The binder covered a mostly helical patch with an adjoining strand, where leucines, alanines and other nonpolar residues lay alongside several acidic side chains. The target was an HPr-rel-A system PqqD family peptide chaperone from Rhodospirillales, or possibly one domain of it, and the binder was an antibody Fv. All structures and binding effects here were computed, and none should be taken as a lab result.

Target sequence: MNEASHLWYVPESGSLVWRSFDSYSLLYNERSGNTHVLDPLSREILDLLQESPRDERALLQELTSLVGDDDPEALREAIGEALVAFDSAGLIFPAYHS

Starting Fv: VH: EVQLLESGGGLVQPGGSLRLSCAVSGISIRYYSFNWVRQAPGKGLEWIGIIHPDGSTYYATWAKGRFTISRDNSKNTVYLQMNSLRAEDTAVYYCARSIVGFLPPNGMNLWGQGTLVTVSS VL: DIQMTQSPSSVSASVGDRVTITCQSSPSDVDVLVSWYQQKPGKAPKLLIYENNILQSGVPSRFSGSGSGTDFTLTISSLQPEDFATYYCGGADVSRGRLTFGGGTKVEIK

This is the structural model for those sequences.
């Protein structure tokens, strides 16, 4: 039913405060008061979603170009799981179109 | 349908070595971090270490030097090499995959059923 | 390595009770993120909560996590018979990329 790809977005406003380290990123969410630690792939996903809303298919296409991966199914699975984690953390929200 | 299956446990004498395997089915290990965790009979959980997709490793201080974690993406398998084994290393050894989206080792969301290592003189 | 001091070591409670389990990290100058695990006898642990307060998919909403800094709490809002288990916190040292488990809390249903 509504389990097809969602258009995901990061809410507007300066609610996310970033601090980068060599191999990971620290993210403070001002709305929740929560701090999160992100690996580089996950940071790229959030950067893309902060730029504009994207569905999983668009994310896969853009990340395949960036990482140069010859196993797109493995990358797709990792993206899908990261999106579930971000949604559960209240970092991203689905956009529905009627 | 994603499964982690540990193997290679058994009886070993003090001072001996064992290599444990964590065979992963249903998903590629390429983008995931994997932990080894042990539990002595009747005791709590003890974290051993982690291996990341890029091959980098981090260990509990007590494990450093005796235990080595490796991965082989072509075999979809993670390994734990244990050397200079002692009686206190007797435990069930689990492999566990960290959640994606946030930095491991926080959130081990998929576990094997464990393999028993007994170190007995 | 950081220390995770988990309390209480055991608790007996009735179905429907609120159960609270705590973990304290030390030293206090280390940034820590906590995950919570449930383990039943003879089984592998199961993730309940990660990143202090994020509920793992498929875990009932009666489980919640809270806390920051050095003090972290797992709460079971209305204890059910299937919640008999041992619970562990895992503290991830953000800067060193290492994890330490707490000593565990055995929850017994009475």
């Amino acid at each position: 039913m509504n389990e097809a790809s969602h258009l995901w977005y990061v809410p507007e406003s300066g609610s996310l405060v970033w601090r980068s380290f060599d191999s990971y990123s620290l993210l403070y969410n001002e709305r929740s008061g929560n701090t999160h630690v992100l690996d580089p792939l996950s940071r790229e996903i959030l950067d893309l979603l902060q730029e504009s809303p994207r569905d999983e298919r668009a994310l896969l296409q853009e990340l395949t170009s960036l990482v140069g991966d010859d196993d797109p199914e493995a990358l797709r699975e990792a993206i899908g799981e990261a999106l579930v984690a971000f949604d559960s953390a209240g970092l991203i929200f689905p956009a529905y179109h009627s | 349908e994603v499964q982690l299956l540990e193997s290679g446990g058994g009886l070993v004498q003090p001072g001996g070595s064992l290599r444990l395997s964590c065979a992963v089915s249903g998903i590629s290990i390429r983008y995931y971090s994997f932990n080894w965790v042990r539990q002595a009979p009747g005791k709590g959980l003890e974290w051993i270490g982690i291996i990341h997709p890029d091959g980098s490793t981090y260990y509990a201080t007590w494990a450093k030097g005796r235990f080595t974690i490796s991965r082989d993406n072509s075999k979809n398998t993670v390994y734990l090499q244990m050397n200079s084994l002692r009686a206190e290393d007797t435990a069930v050894y689990y492999c566990a995959r960290s959640i994606v989206g946030f930095l491991p080792p926080n959130g081990m969301n998929l576990w094997g059923q464990g393999t028993l290592v007994t170190v007995s003189s | 390595d950081i220390q995770m001091t988990q309390s209480p070591s055991s608790v007996s409670a009735s179905v429907g009770d609120r159960v609270t389990i705590t973990c304290q990290s030390s030293p206090s100058d280390v940034d820590v993120l906590v995950s919570w695990y449930q383990q039943k006898p003879g089984k592998a642990p199961k993730l309940l909560i990660y990143e202090n307060n994020i509920l793992q998919s498929g875990v009932p909403s009666r489980f919640s996590g809270s806390g920051s800094g050095t003090d972290f709490t797992l709460t079971i809002s209305s204890l059910q018979p299937e919640d008999f288990a041992t619970y562990y916190c895992g503290g991830a040292d953000v800067s060193r990329g290492r994890l330490t488990f707490g000593g565990g809390t055995k929850v017994e249903i009475k």

Numbering runs sequentially along each chain, without an antibody scheme. Binder residues are marked heavy-chain or light-chain.

Step 1 combined heavy-chain I27R+Y31V+F102Y, and predicted binding afterward was far weaker. In CDR-H1, heavy-chain I27 had rested against target E77, while heavy-chain Y31 lay among target L41, A74, L75 and A78 and hydrogen-bonded to D69. In CDR-H3, heavy-chain F102 had filled a largely hydrophobic pocket formed by target H36, L38, A85, F86, A89 and L91. The variant could not be placed reliably. Losing one ring or burying a hydroxyl on the other could have hurt, but the swaps were not separated. The starting design remained the baseline, meaning the best design so far.

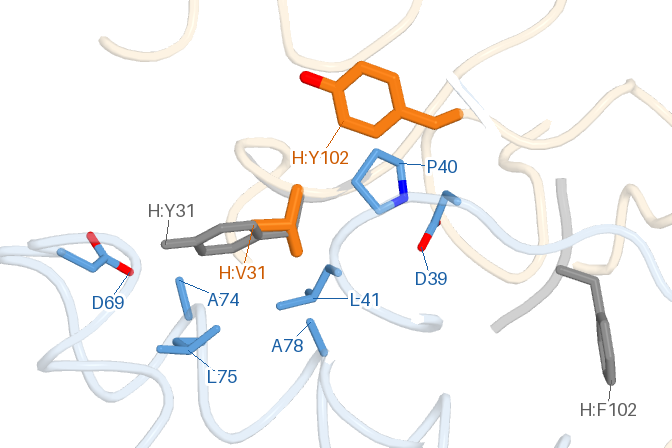
Heavy-chain Y31V+F102Y overlaid on the earlier pose, with old side chains in gray, new ones in orange, and target residues including D39, L41, D69 and L75 in blue. Throughout, dashed lines are the polar contacts of just the one model drawn; the text goes by what most predictions agree on, which may be fewer bonds.

Step 2 put heavy-chain G101E into the sequence, and the expected affinity was much lower. This CDR-H3 glycine had hydrogen-bonded through its backbone to target S42. The variant had no dependable binding mode, but such a close backbone approach probably left little room for a side chain.

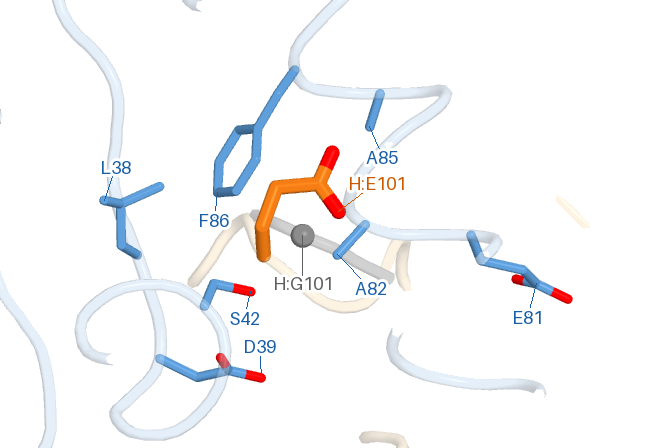
Heavy-chain G101E with target D39, S42, E81, A82 and F86.

In step 3, the heavy-chain Y31S variant, modelled recognition of the target was far poorer. Serine kept a hydroxyl but lacked the ring that had covered target L41, A74, L75 and A78. Its own contacts were uncertain, so the loss of nonpolar packing was only a likely explanation.

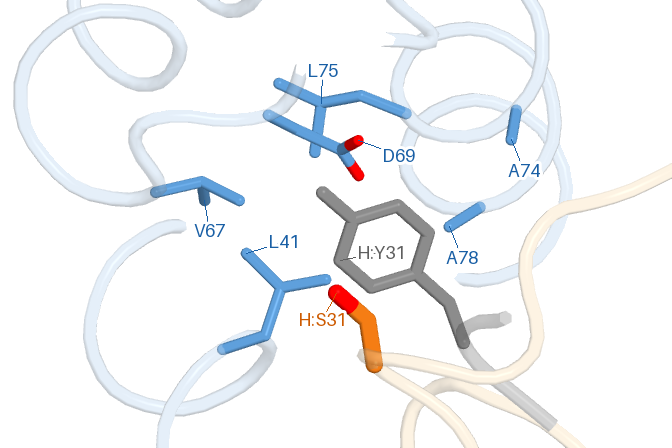
Heavy-chain Y31S with target L41, D69, A74, L75 and A78.

Step 4 was light-chain E51Y, which on its own appeared to disfavor predicted binding. The CDR-L2 glutamate had lain against target H36 on the strand and hydrogen-bonded to it. A carboxylate is a good partner for histidine, and a bulky, neutral tyrosine may not have reproduced that pairing, though there was no trustworthy complex to inspect.

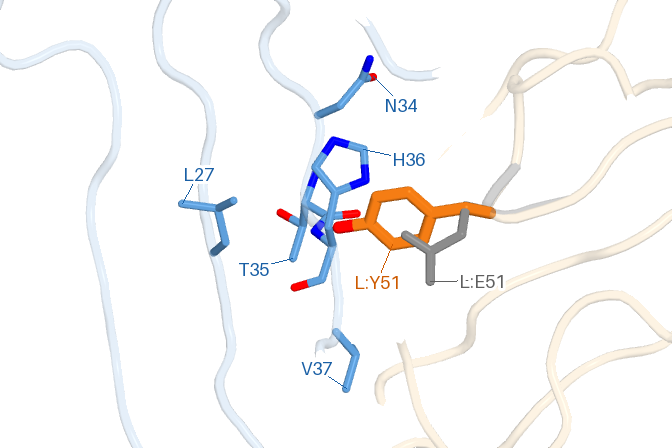
Light-chain E51Y overlaid on the earlier pose, with target N34, T35, H36 and V37.

Step 5, heavy-chain Y31I, pushed computed binding sharply downward. No clear arrangement emerged to replace the tyrosine's contacts around target A74, L75 and A78. Since isoleucine is hydrophobic, greasiness alone seemed insufficient, and the site might have needed the reach or flat shape of a ring.

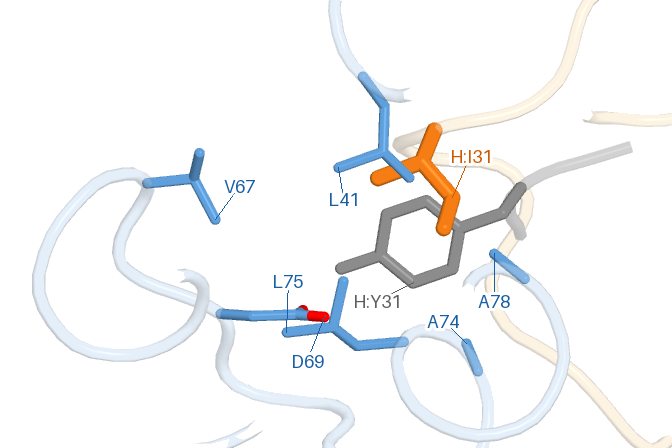
Heavy-chain Y31I with target L41, V67, A74, L75 and A78.

Step 6 brought heavy-chain G101S+F102R with light-chain S95D, and binding afterward was predicted to be weaker. It replaced the glycine beside target S42 and put a charge where phenylalanine had occupied the pocket. Light-chain S95, in CDR-L3, had made no lasting contact. Burying arginine is usually costly, but with three swaps and an unsettled pose, none could be singled out.

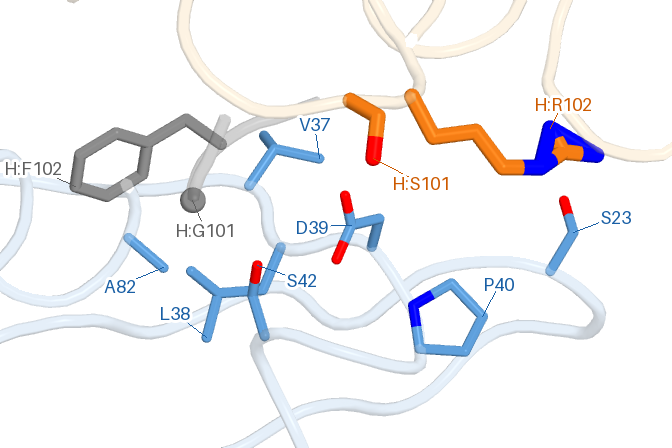
Heavy-chain G101S+F102R overlaid on the earlier pose, with target V37, L38, D39 and S42.

Once step 7 introduced heavy-chain G101F+F102L with light-chain E51V, the expected affinity was lower. Where this variant sat was unclear. Crowding near target S42, poorer filling of the pocket by leucine, and valine's inability to make a side-chain hydrogen bond to target H36 were all plausible causes.

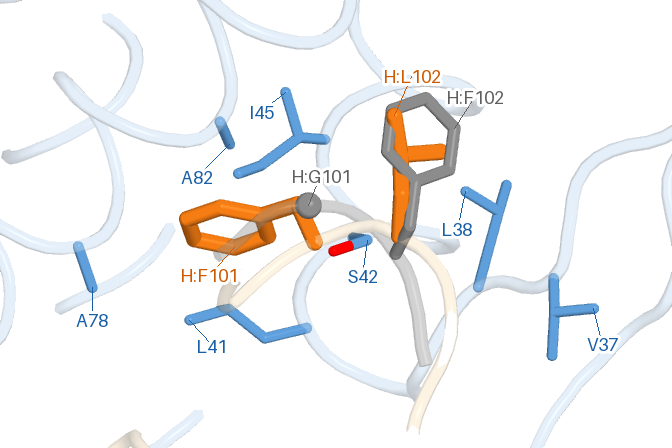
Heavy-chain G101F+F102L with target L38, L41, S42, I45 and A82.

In step 8, the heavy-chain Y31F variant, modelled recognition was essentially intact. Phenylalanine still lay against target A74, L75 and A78, although the contacts with target L41 and D69, hydrogen bond included, were gone. Set beside serine and isoleucine, this suggested that the aromatic ring mattered and the hydroxyl was dispensable. The baseline kept its tyrosine.

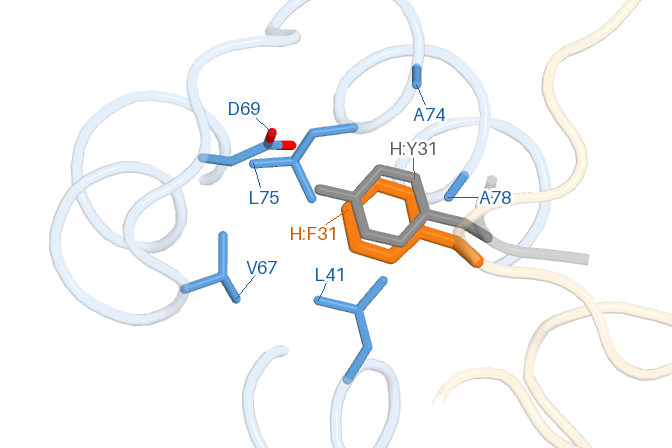
Heavy-chain Y31F with target L41, D69, A74, L75 and A78.

Step 9 tried heavy-chain G101R alone, and it appeared to strongly disfavor binding in the model. The glycine's close approach to target S42 gave way to no well-defined complex. A positive side chain had now fared about as badly as a negative one, which pointed to space or backbone geometry more than charge.

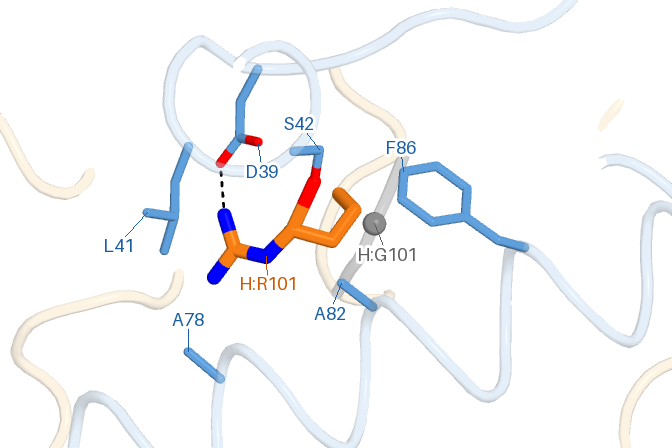
Heavy-chain G101R with target D39, L41, S42, A78 and A82.

Step 10, heavy-chain S28N+G101Q with light-chain L33G, pushed predicted binding downward. Heavy-chain S28 had only grazed target D71 and A74, whereas light-chain L33 in CDR-L1 had leaned on target V37. The variant gave up both that leucine and the glycine near target S42, and could not be positioned with confidence. This fitted a need for the glycine without isolating it.

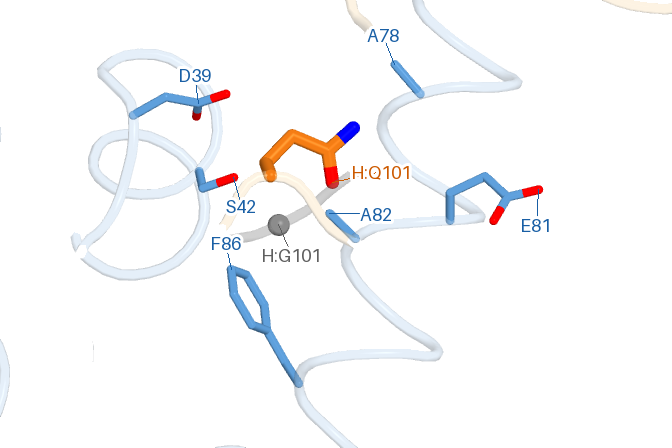
Heavy-chain G101Q with target D39, S42, E81 and A82.

Step 11 was light-chain D31I, and predicted binding afterward was stronger. The CDR-L1 aspartate had no consistent partner, while isoleucine just brushed target L26. A nonpolar group probably suited that leucine better than a charge did, although so faint a contact was a thin explanation. This variant became the baseline.

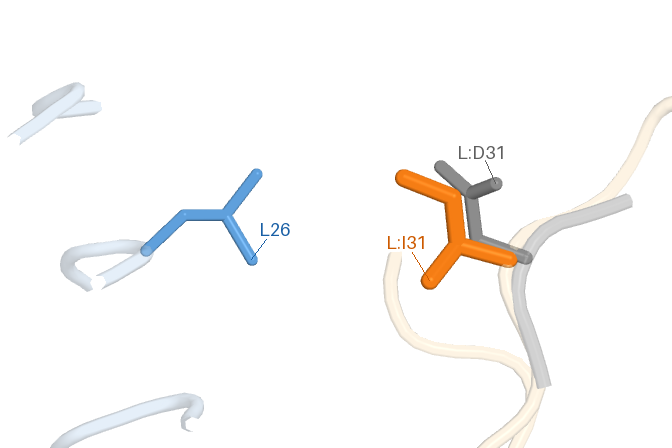
Light-chain D31I with target L26.

Once step 12 put light-chain I31R into that baseline, the expected affinity was lower. Arginine skimmed target Y24 as well as L26 but formed no salt bridge. Isoleucine had now outdone residues of both charges, consistent with a nonpolar preference at this edge, and it stayed.

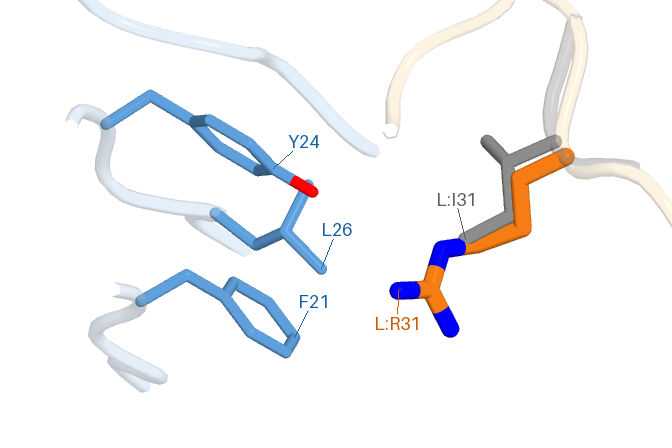
Light-chain I31R with target F21, Y24 and L26.

In step 13, the heavy-chain Y32W variant, modelled recognition was better. The CDR-H1 tyrosine had sat against target A78 and E81, hydrogen-bonding to the latter. Tryptophan kept a hydrogen bond to target E81 and spread across A74, E77 and A78. Alanines leave a helix face fairly flat, which likely suited the broader ring. Elsewhere, heavy-chain I27 reached target A74, heavy-chain R30 hydrogen-bonded to the backbone of target V67, and heavy-chain I99 met target E81. The swap joined the baseline.

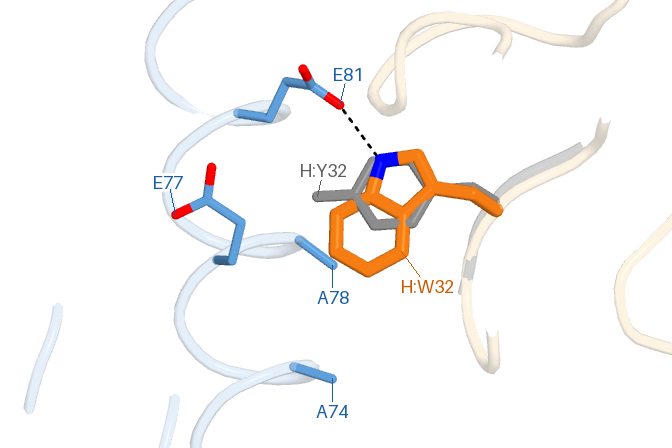
Heavy-chain Y32W with target A74, E77, A78 and E81.

Step 14 combined heavy-chain P104S+P105I with light-chain R98S, and together they appeared to favor predicted binding. Their own contacts did not explain it: heavy-chain position 104 stayed at the fringe of target D39, and the other two had no steady partner before or after. However, the backbone of heavy-chain F102 gained hydrogen bonds to target S42 and the D39 backbone, and heavy-chain S28 settled against target D71. Removing two prolines may have let CDR-H3 adjust, but no swap was tested alone. All three were carried forward.

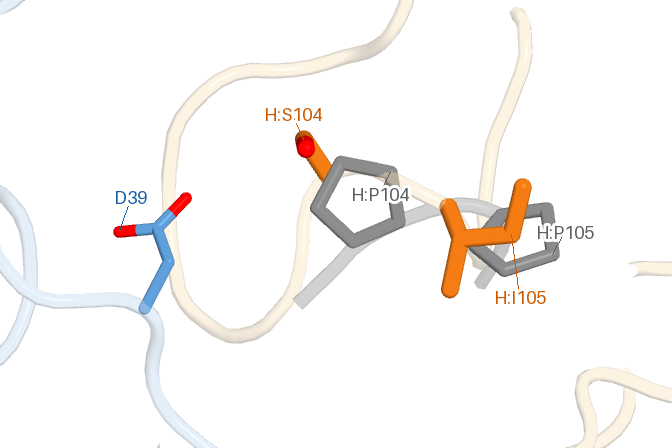
Heavy-chain P104S+P105I with target D39.

Step 15, light-chain Y50V, basically moved computed binding nowhere. This framework tyrosine had rested on target A85, and the shorter valine made no steady contact. The contacts gained in step 14 also disappeared, a reason for caution in crediting them with that improvement. The baseline kept the tyrosine.

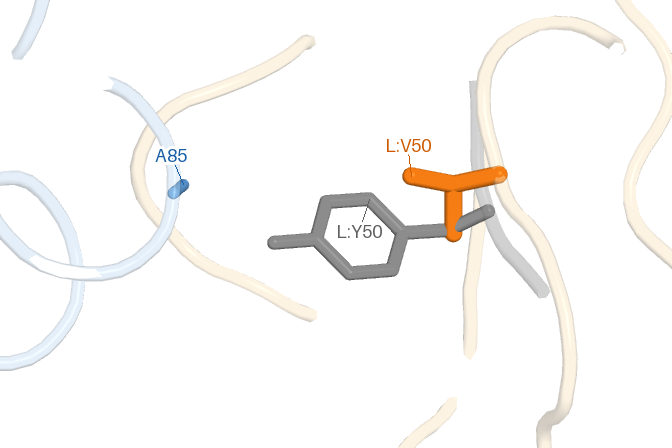
Light-chain Y50V with target A85.

The best design overall was the one from step 14, carrying heavy-chain Y32W+P104S+P105I and light-chain D31I+R98S. It was predicted to bind far better than the start, with moderate confidence in the modelled interface.

Final Fv: VH: EVQLLESGGGLVQPGGSLRLSCAVSGISIRYWSFNWVRQAPGKGLEWIGIIHPDGSTYYATWAKGRFTISRDNSKNTVYLQMNSLRAEDTAVYYCARSIVGFLSINGMNLWGQGTLVTVSS VL: DIQMTQSPSSVSASVGDRVTITCQSSPSDVIVLVSWYQQKPGKAPKLLIYENNILQSGVPSRFSGSGSGTDFTLTISSLQPEDFATYYCGGADVSRGSLTFGGGTKVEIK

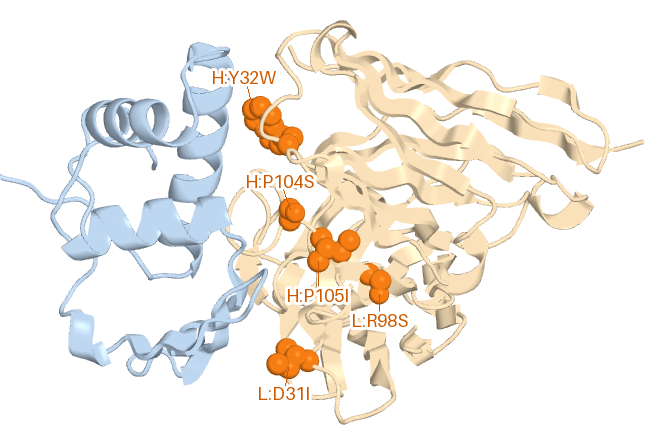
The whole final complex, with the target in pale blue, the binder in pale orange, and side chains that differ from the start as orange spheres.

For this target, the predictions favored aromatic rings against its A74 to A78 helix face: tyrosine or phenylalanine at heavy-chain 31, and tryptophan at heavy-chain 32. They favored glycine at heavy-chain 101, glutamate at light-chain 51 opposite target H36, and nonpolar isoleucine at light-chain 31. Serine and isoleucine at heavy-chain 104 and 105 were favored as a package with serine at light-chain 98.

The final model also had heavy-chain F102 in the hydrophobic pocket, though alternatives there were only tried alongside other swaps. Heavy-chain L103 paired backbone to backbone with target V37, and heavy-chain R30 and R97 formed salt bridges to target D70 and E81, respectively; these three positions were never varied. The predictions argued against serine or isoleucine at heavy-chain 31, long side chains at heavy-chain 101, tyrosine at light-chain 51, and a charge of either sign at light-chain 31.